Engineer: The target is a bacterial mRNA interferase: MIKRGEIYLVDWSPGRGSEQTGLRPALVLQNDTGNKFSTTTIVAAVTTTSGKTYPFQVHLEPDECGLSKPSTVLLEQILTVDKRRLVKKIGQIGPGKLYEVEKVIHNSLGLSF

The starting design is a 91-residue minibinder: QPEEANFREFAKQLSEDERKALIIVLKAVLRDGTEKEIESALDADKKLQKAAARLLKKNPKDKIAQDGMAMLKRFRKRFEAMLAALRAERQ

Computed backbone of the complex, before any changes:
Amino acid sequence: MIKRGEIYLVDWSPGRGSEQTGLRPALVLQNDTGNKFSTTTIVAAVTTTSGKTYPFQVHLEPDECGLSKPSTVLLEQILTVDKRRLVKKIGQIGPGKLYEVEKVIHNSLGLSF
Amino acid sequence: QPEEANFREFAKQLSEDERKALIIVLKAVLRDGTEKEIESALDADKKLQKAAARLLKKNPKDKIAQDGMAMLKRFRKRFEAMLAALRAERQ
Repeated sequence: MIKRGEIYLVDWSPGRGSEQTGLRPALVLQNDTGNKFSTTTIVAAVTTTSGKTYPFQVHLEPDECGLSKPSTVLLEQILTVDKRRLVKKIGQIGPGKLYEVEKVIHNSLGLSF
Repeated sequence: QPEEANFREFAKQLSEDERKALIIVLKAVLRDGTEKEIESALDADKKLQKAAARLLKKNPKDKIAQDGMAMLKRFRKRFEAMLAALRAERQ
């Protein structure tokens, strides 16, 4: 059901060390084998773009993701969430943007392999 | 409850060989991999849990290492489930 590359409104519970609260967009990063067979998935936060996109972030135009405003994927932190927290699908990115996301994660580790 | 891990800050505390293992683990999380790639990720995860344990022995209150260890344990469970599912589908 949940697929890698989909964007969901996610219920971010208060009371953890996280700065995120309420219903907020997130990009599903986990592969679909994991999405099918695990009770949890792995996501990165998605926010409305308000400035420059840093090297550990990925920019999304509305026509690339189905969101109404230009958006930024925050790849500096990944979050493991229970799949029940994914409330509603609101968008999706394609293979080209997924490849860019992977490259940004790889480069953010400071590796040249 | 969402569980956050700052893999960039965790990686800064790792040796070069341990960072290579982290790439193996993260690729197996992000991509649909073969059984062999998932088995390699399980081995890499084990190595990284030893690295996280080393960091926690030096500083038990190291939040980055604590969160890294928790992340690695969840990834291991995920990889074991993925491997079992792929083996079952070959029948």

Where do they meet?

Analyst: The binder's short N-terminal strand pairs with target I78 and T80. Helices 1 and 2 cover a hydrophobic patch around target I105, L109 and L111, the following loop meets target N31 and T33, and helix 4 runs past target I42 toward F37. All structures and binding effects here are computed predictions, not laboratory measurements.

Engineer: What does R31G do in that loop?

Analyst: Binder R31 forms a salt bridge with target E102 and a backbone hydrogen bond to target N31. Predicted binding is about the same, so the parent sequence, the best so far, stays. Glycine loses both contacts, but its backbone bonds to target R4, which may compensate.

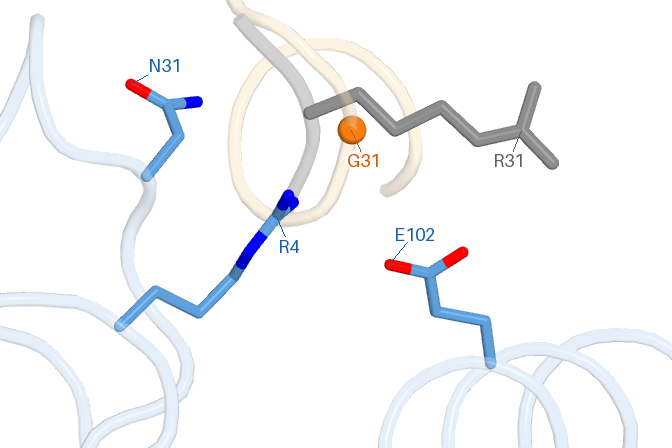
R31G beside target R4, N31 and E102, with the old side chain gray, the new one orange and target residues blue. Only one of the repeated predictions is pictured each time, with dashes for its possible hydrogen bonds; the text goes by what most predictions agree on, which may be fewer bonds.

Engineer: And L30N with M82A?

Analyst: L30, in helix 2, rests against target L29 and I105, while M82, in helix 4, covers target T33 and G34. This variant is far less likely to bind, by the model, and has no reliable placement. Lost hydrophobic contact is a plausible cause, though neither change can be blamed alone.

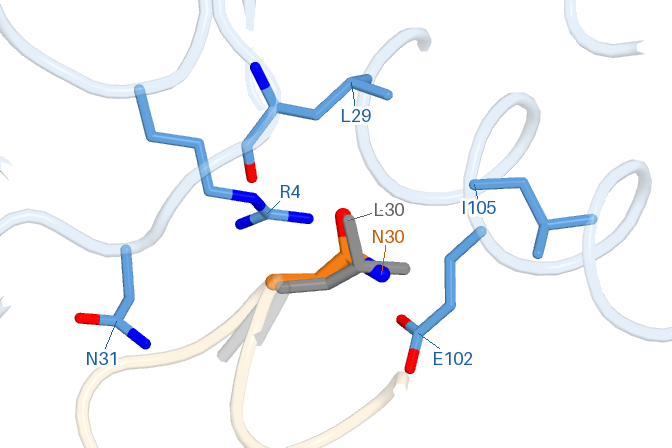
L30N near target R4, L29 and I105.

Engineer: What about D32R?

Analyst: Binder D32, in the loop, hydrogen-bonds to target T33 and the backbone of target D32, close to that residue's negative charge. Predicted binding is essentially unchanged. Arginine only grazes target N31 and T33, so relief from repulsion may offset the lost bonds.

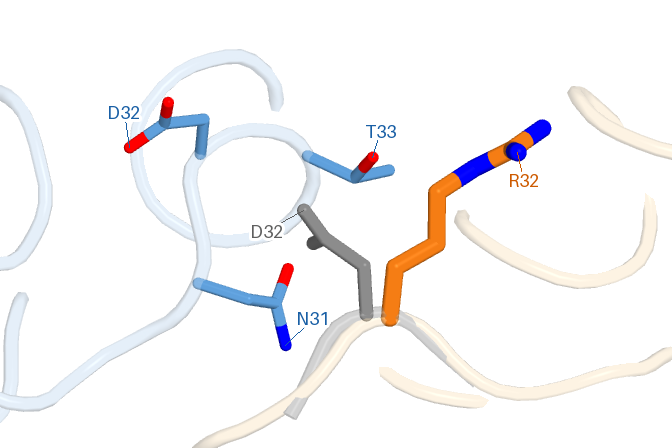
D32R beside target N31, D32 and T33.

Engineer: And D32E?

Analyst: It replaces the same hydrogen-bonding aspartate. Predicted binding is stronger, and this becomes the parent sequence. Glutamate keeps the bonds and touches target N31, and its extra length may ease the repulsion. Elsewhere, binder E3 loses its backbone pairing with target T80.

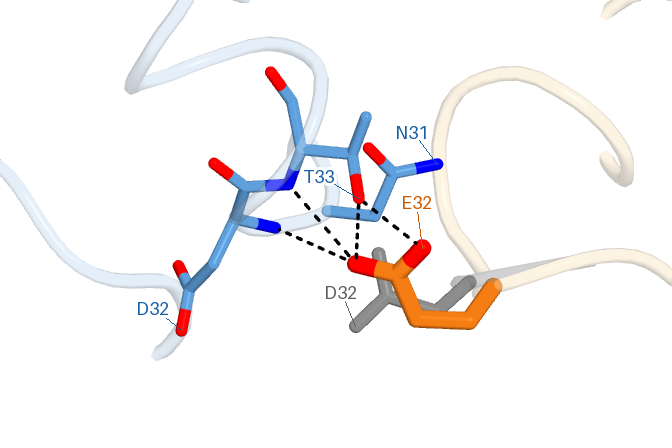
D32E beside target N31, D32 and T33.

Engineer: How does R19F fare?

Analyst: R19, in helix 2, lies against target L111. The change is predicted to weaken binding greatly. No dependable pose emerges, so it is only a guess that a rigid ring fits poorly there.

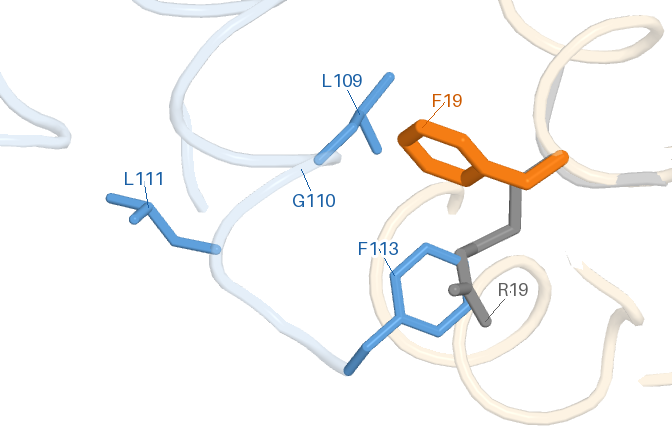
R19F near target L109, L111 and F113.

Engineer: What about R19M?

Analyst: The same contact with target L111 is at stake. Predicted binding is weaker, again with an uncertain placement. Methionine is flexible and hydrophobic, which suggests that arginine's charge or reach also matters.

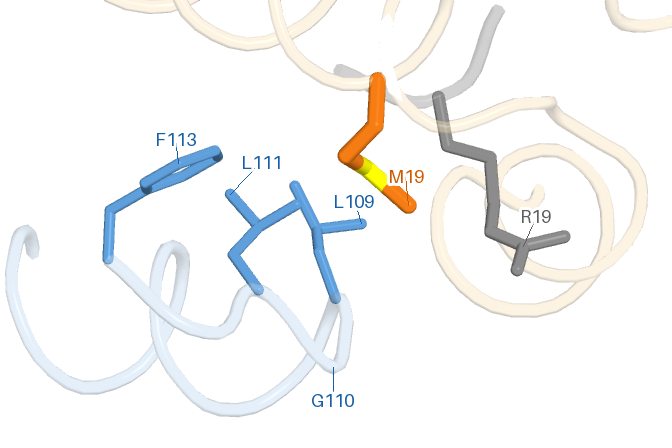
R19M near target L109, L111 and F113.

Engineer: What happens with F7W?

Analyst: In the parent sequence, F7 of helix 1 touches target I42, I78 and T80. The variant is less likely to bind, by the model. Tryptophan keeps only the I78 contact, perhaps because its larger ring cannot settle into the same space.

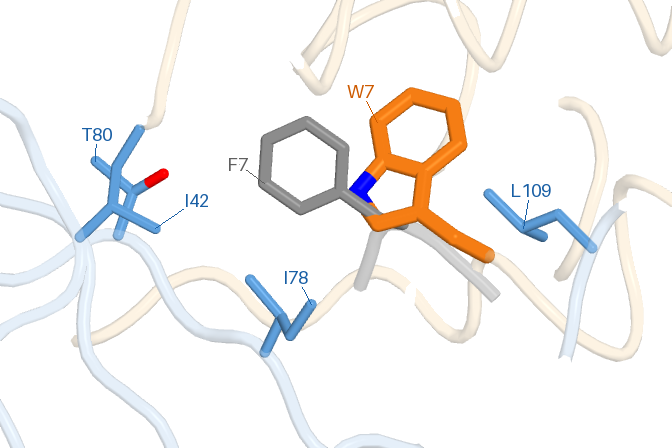
F7W among target I42, I78 and T80.

Engineer: And E32I together with R78F?

Analyst: Binder E32 bonds to target D32 and T33, and R78, in helix 4, bonds to target Q30. The pair is predicted to weaken binding. Isoleucine touches only target N31, and phenylalanine lies on target G34 and S38. Losing hydrogen bonds at either position could be responsible.

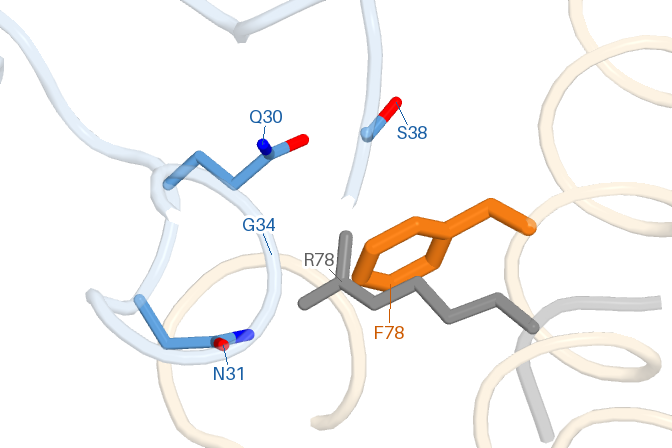
R78F near target Q30, G34 and S38.

Engineer: What does F75T do?

Analyst: F75, in helix 4, sits against target I42. With threonine, predicted binding is weaker. The short side chain makes no lasting target contact and probably cannot reach this hydrophobic spot, although binder R78 now touches it.

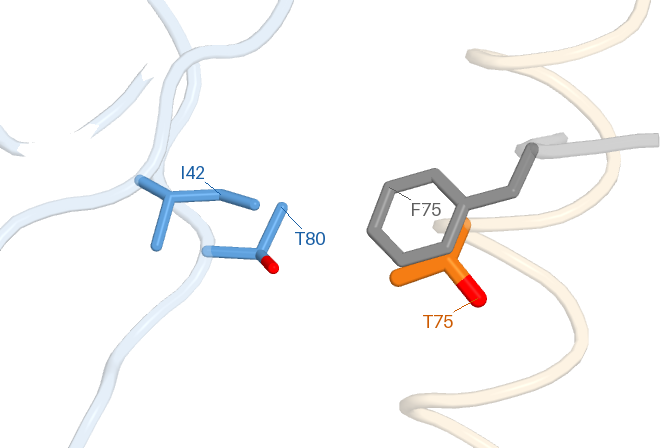
F75T near target I42 and T80.

Engineer: How about E32N?

Analyst: Binder E32 touches target N31 and bonds to target D32 and T33. The model makes this variant less likely to bind. Asparagine retains only the bond to the target D32 backbone, so removing the charge apparently does not repay losing T33.

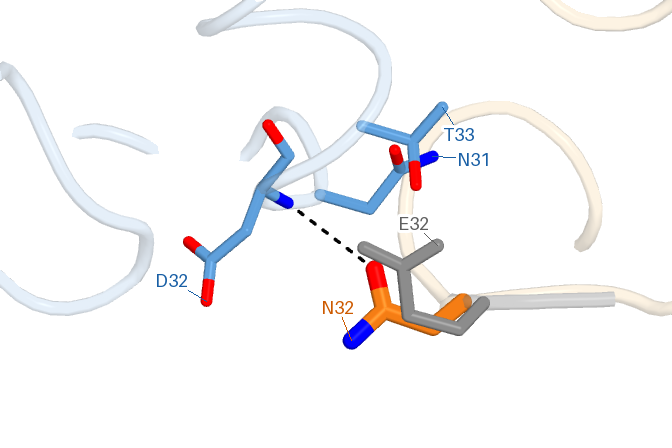
E32N beside target N31, D32 and T33.

Engineer: And R74N?

Analyst: R74, in helix 4, just brushes target T40 and T80. Predicted binding holds level, and the change is not kept. Asparagine has only a glancing contact with T80, so neither residue seems to contribute much in this background.

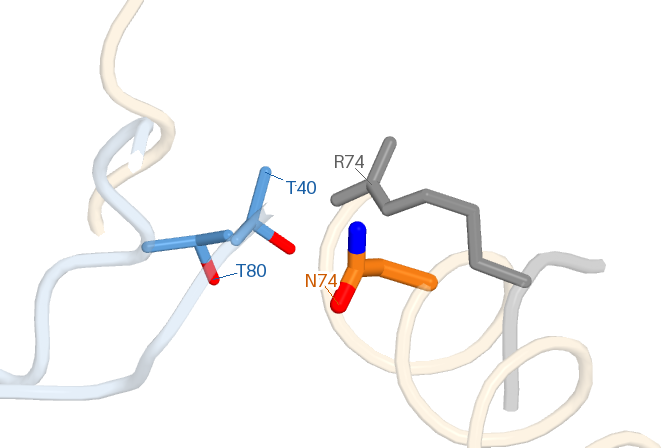
R74N near target T40 and T80.

Engineer: What about E4G, in the strand?

Analyst: Binder E4 currently touches target T80 and V81 and forms a salt bridge with target R85. The change is predicted to strengthen binding and joins the parent sequence. Glycine itself makes little contact, but binder E3 and A5 regain backbone pairing with target T80 and I78. Removing the side chain may let the strand settle into register.

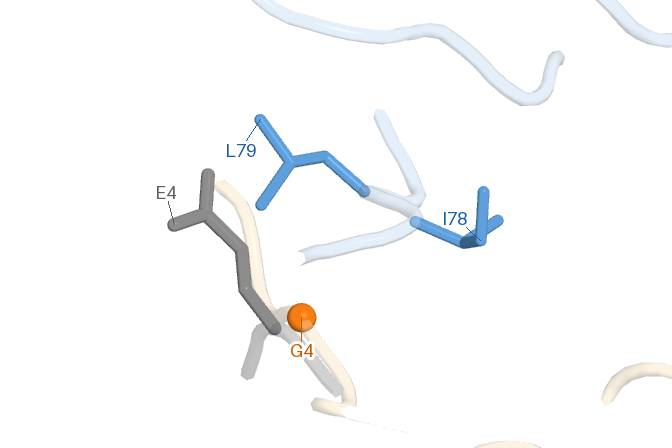
E4G near target I78 and L79, with the old binder laid onto the new pose.

Engineer: What does E32L do?

Analyst: Binder E32 still bonds to target D32 and T33, despite the nearby like charge. Predicted binding is weaker. Leucine touches T33, but its side chain cannot hydrogen-bond, which is the likely cost. Binder contacts with target S108, L109 and L111 also disappear.

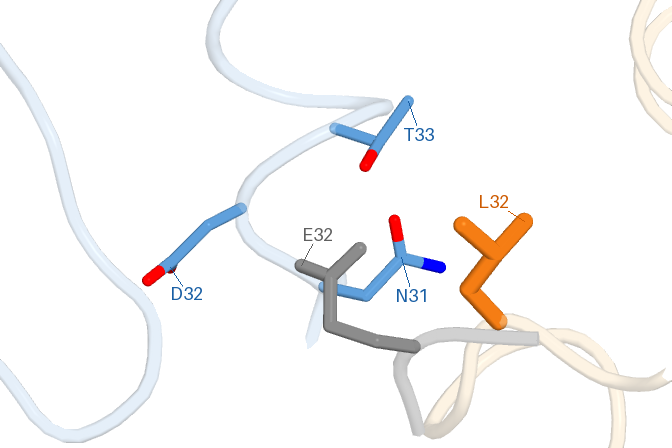
E32L beside target N31, D32 and T33.

Engineer: And R19S with R31P?

Analyst: Binder R19 contacts target L111, while binder R31 engages target N31 and E102. Predicted binding is far weaker, with no trustworthy pose. Serine may be too short, and proline may distort the loop, but their effects cannot be separated.

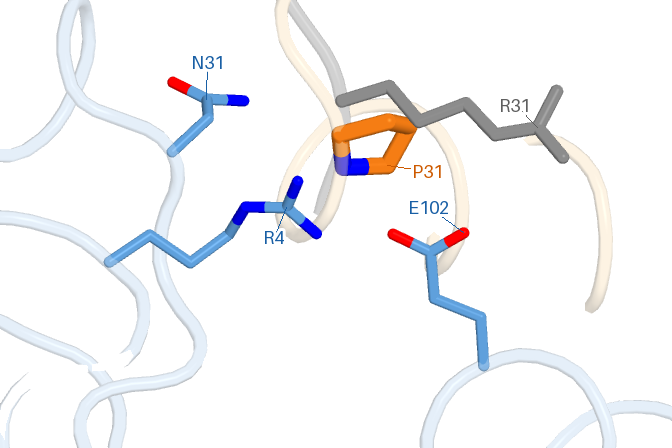
R31P near target R4, N31 and E102.

Engineer: How does E3V fare?

Analyst: Binder E3 pairs with target T80 through the backbone. The variant is more likely to bind, by the model, and becomes the parent sequence. Valine keeps the pairing, and binder M71 gains contact with target I78. Valine's preference for strands may steady this segment.

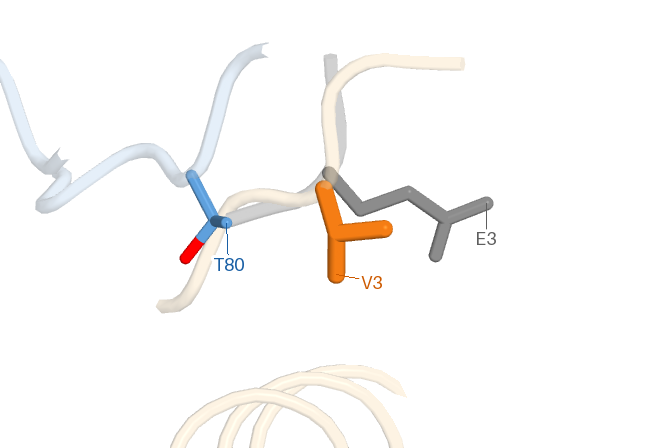
E3V beside target T80.

Engineer: What about A85G?

Analyst: A85, in helix 4, rests on target F37. Predicted binding is stronger, so the change is carried forward. Glycine hardly reaches the ring, but binder L86 now meets it, possibly because removing the methyl group makes room.

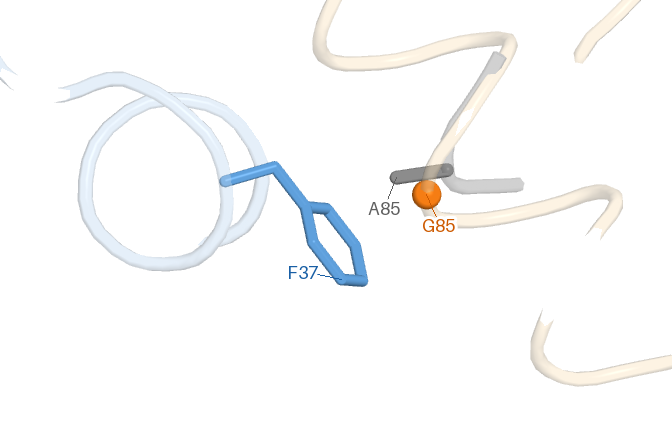
A85G beside target F37.

Engineer: And L26F with R78N?

Analyst: L26, in helix 2, touches target L109. Binder R78 bonds to target Q30 and T40 and leans on target I42. Together the changes are predicted to strengthen binding, and both are kept. Phenylalanine spans target I78, I105 and L109, while asparagine preserves both bonds and adds a backbone bond to target S38. Fuller hydrophobic packing, a better polar fit or both could explain it.

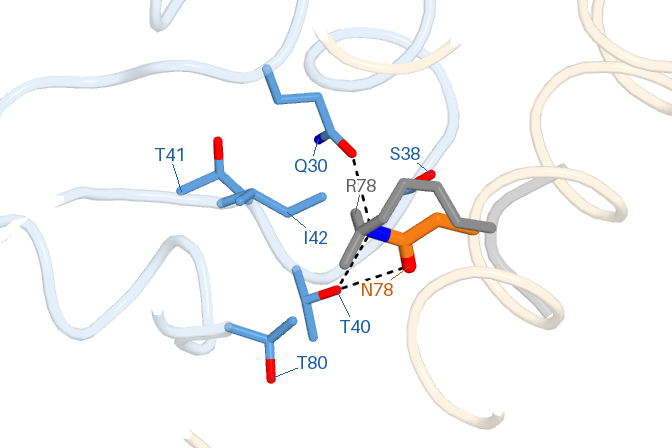
R78N among target Q30, S38, T40 and I42.

Engineer: What does E32D do in this background?

Analyst: Binder E32 now has just a backbone hydrogen bond to target T33. Predicted binding is about the same, so glutamate stays. Aspartate bonds to target D32 and T33 but sits near the like charge, and these effects may cancel. Glutamate's earlier advantage seems to depend on context.

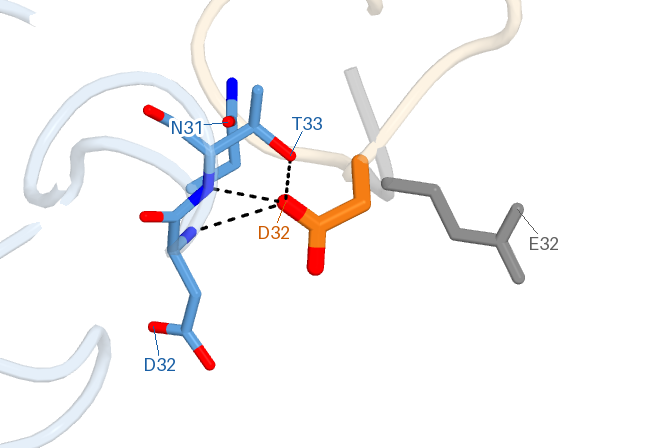
E32D beside target N31, D32 and T33.

Engineer: Which design is best overall?

Analyst: The one carrying E3V, E4G, L26F, D32E, R78N and A85G. Its predicted binding is far stronger than the starting design's, and its interface is modelled with confidence: QPVGANFREFAKQLSEDERKALIIVFKAVLREGTEKEIESALDADKKLQKAAARLLKKNPKDKIAQDGMAMLKRFRKNFEAMLAGLRAERQ

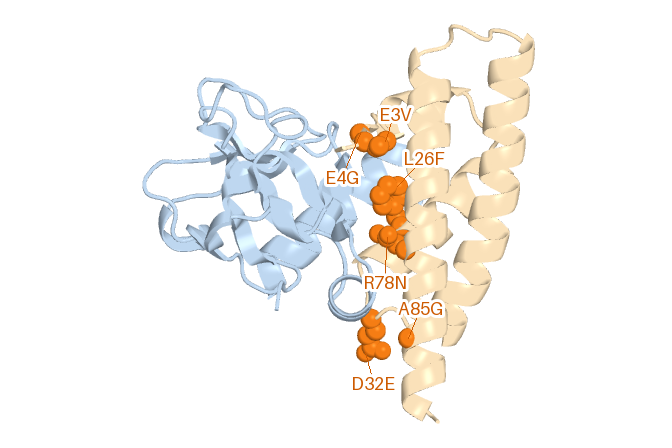
The final complex, with the target pale blue, the binder pale orange and side chains that differ from the start as orange spheres.

Engineer: What does this target want from a binder?

Analyst: The predictions favor a strand paired with target I78 and T80, with valine at binder position 3 and glycine at 4. They favor hydrophobic cover, with binder I23, F26 and L30 over the patch around target I105 and L109, binder F75 on target I42, and a minimal residue at 85 so that binder L86 can reach target F37.

At the polar spots they favor hydrogen bonding, with glutamate or, in the final background, aspartate at binder position 32 for target T33, and asparagine at 78 for target Q30 and T40. The benefit of binder F26 and N78 is seen only as a pair. Arginine remains the preferred residue at binder position 19, beside target L111.

The predictions argue against phenylalanine or methionine at binder position 19, tryptophan at 7, threonine at 75, leucine or asparagine at 32, and giving up L30 and M82 together.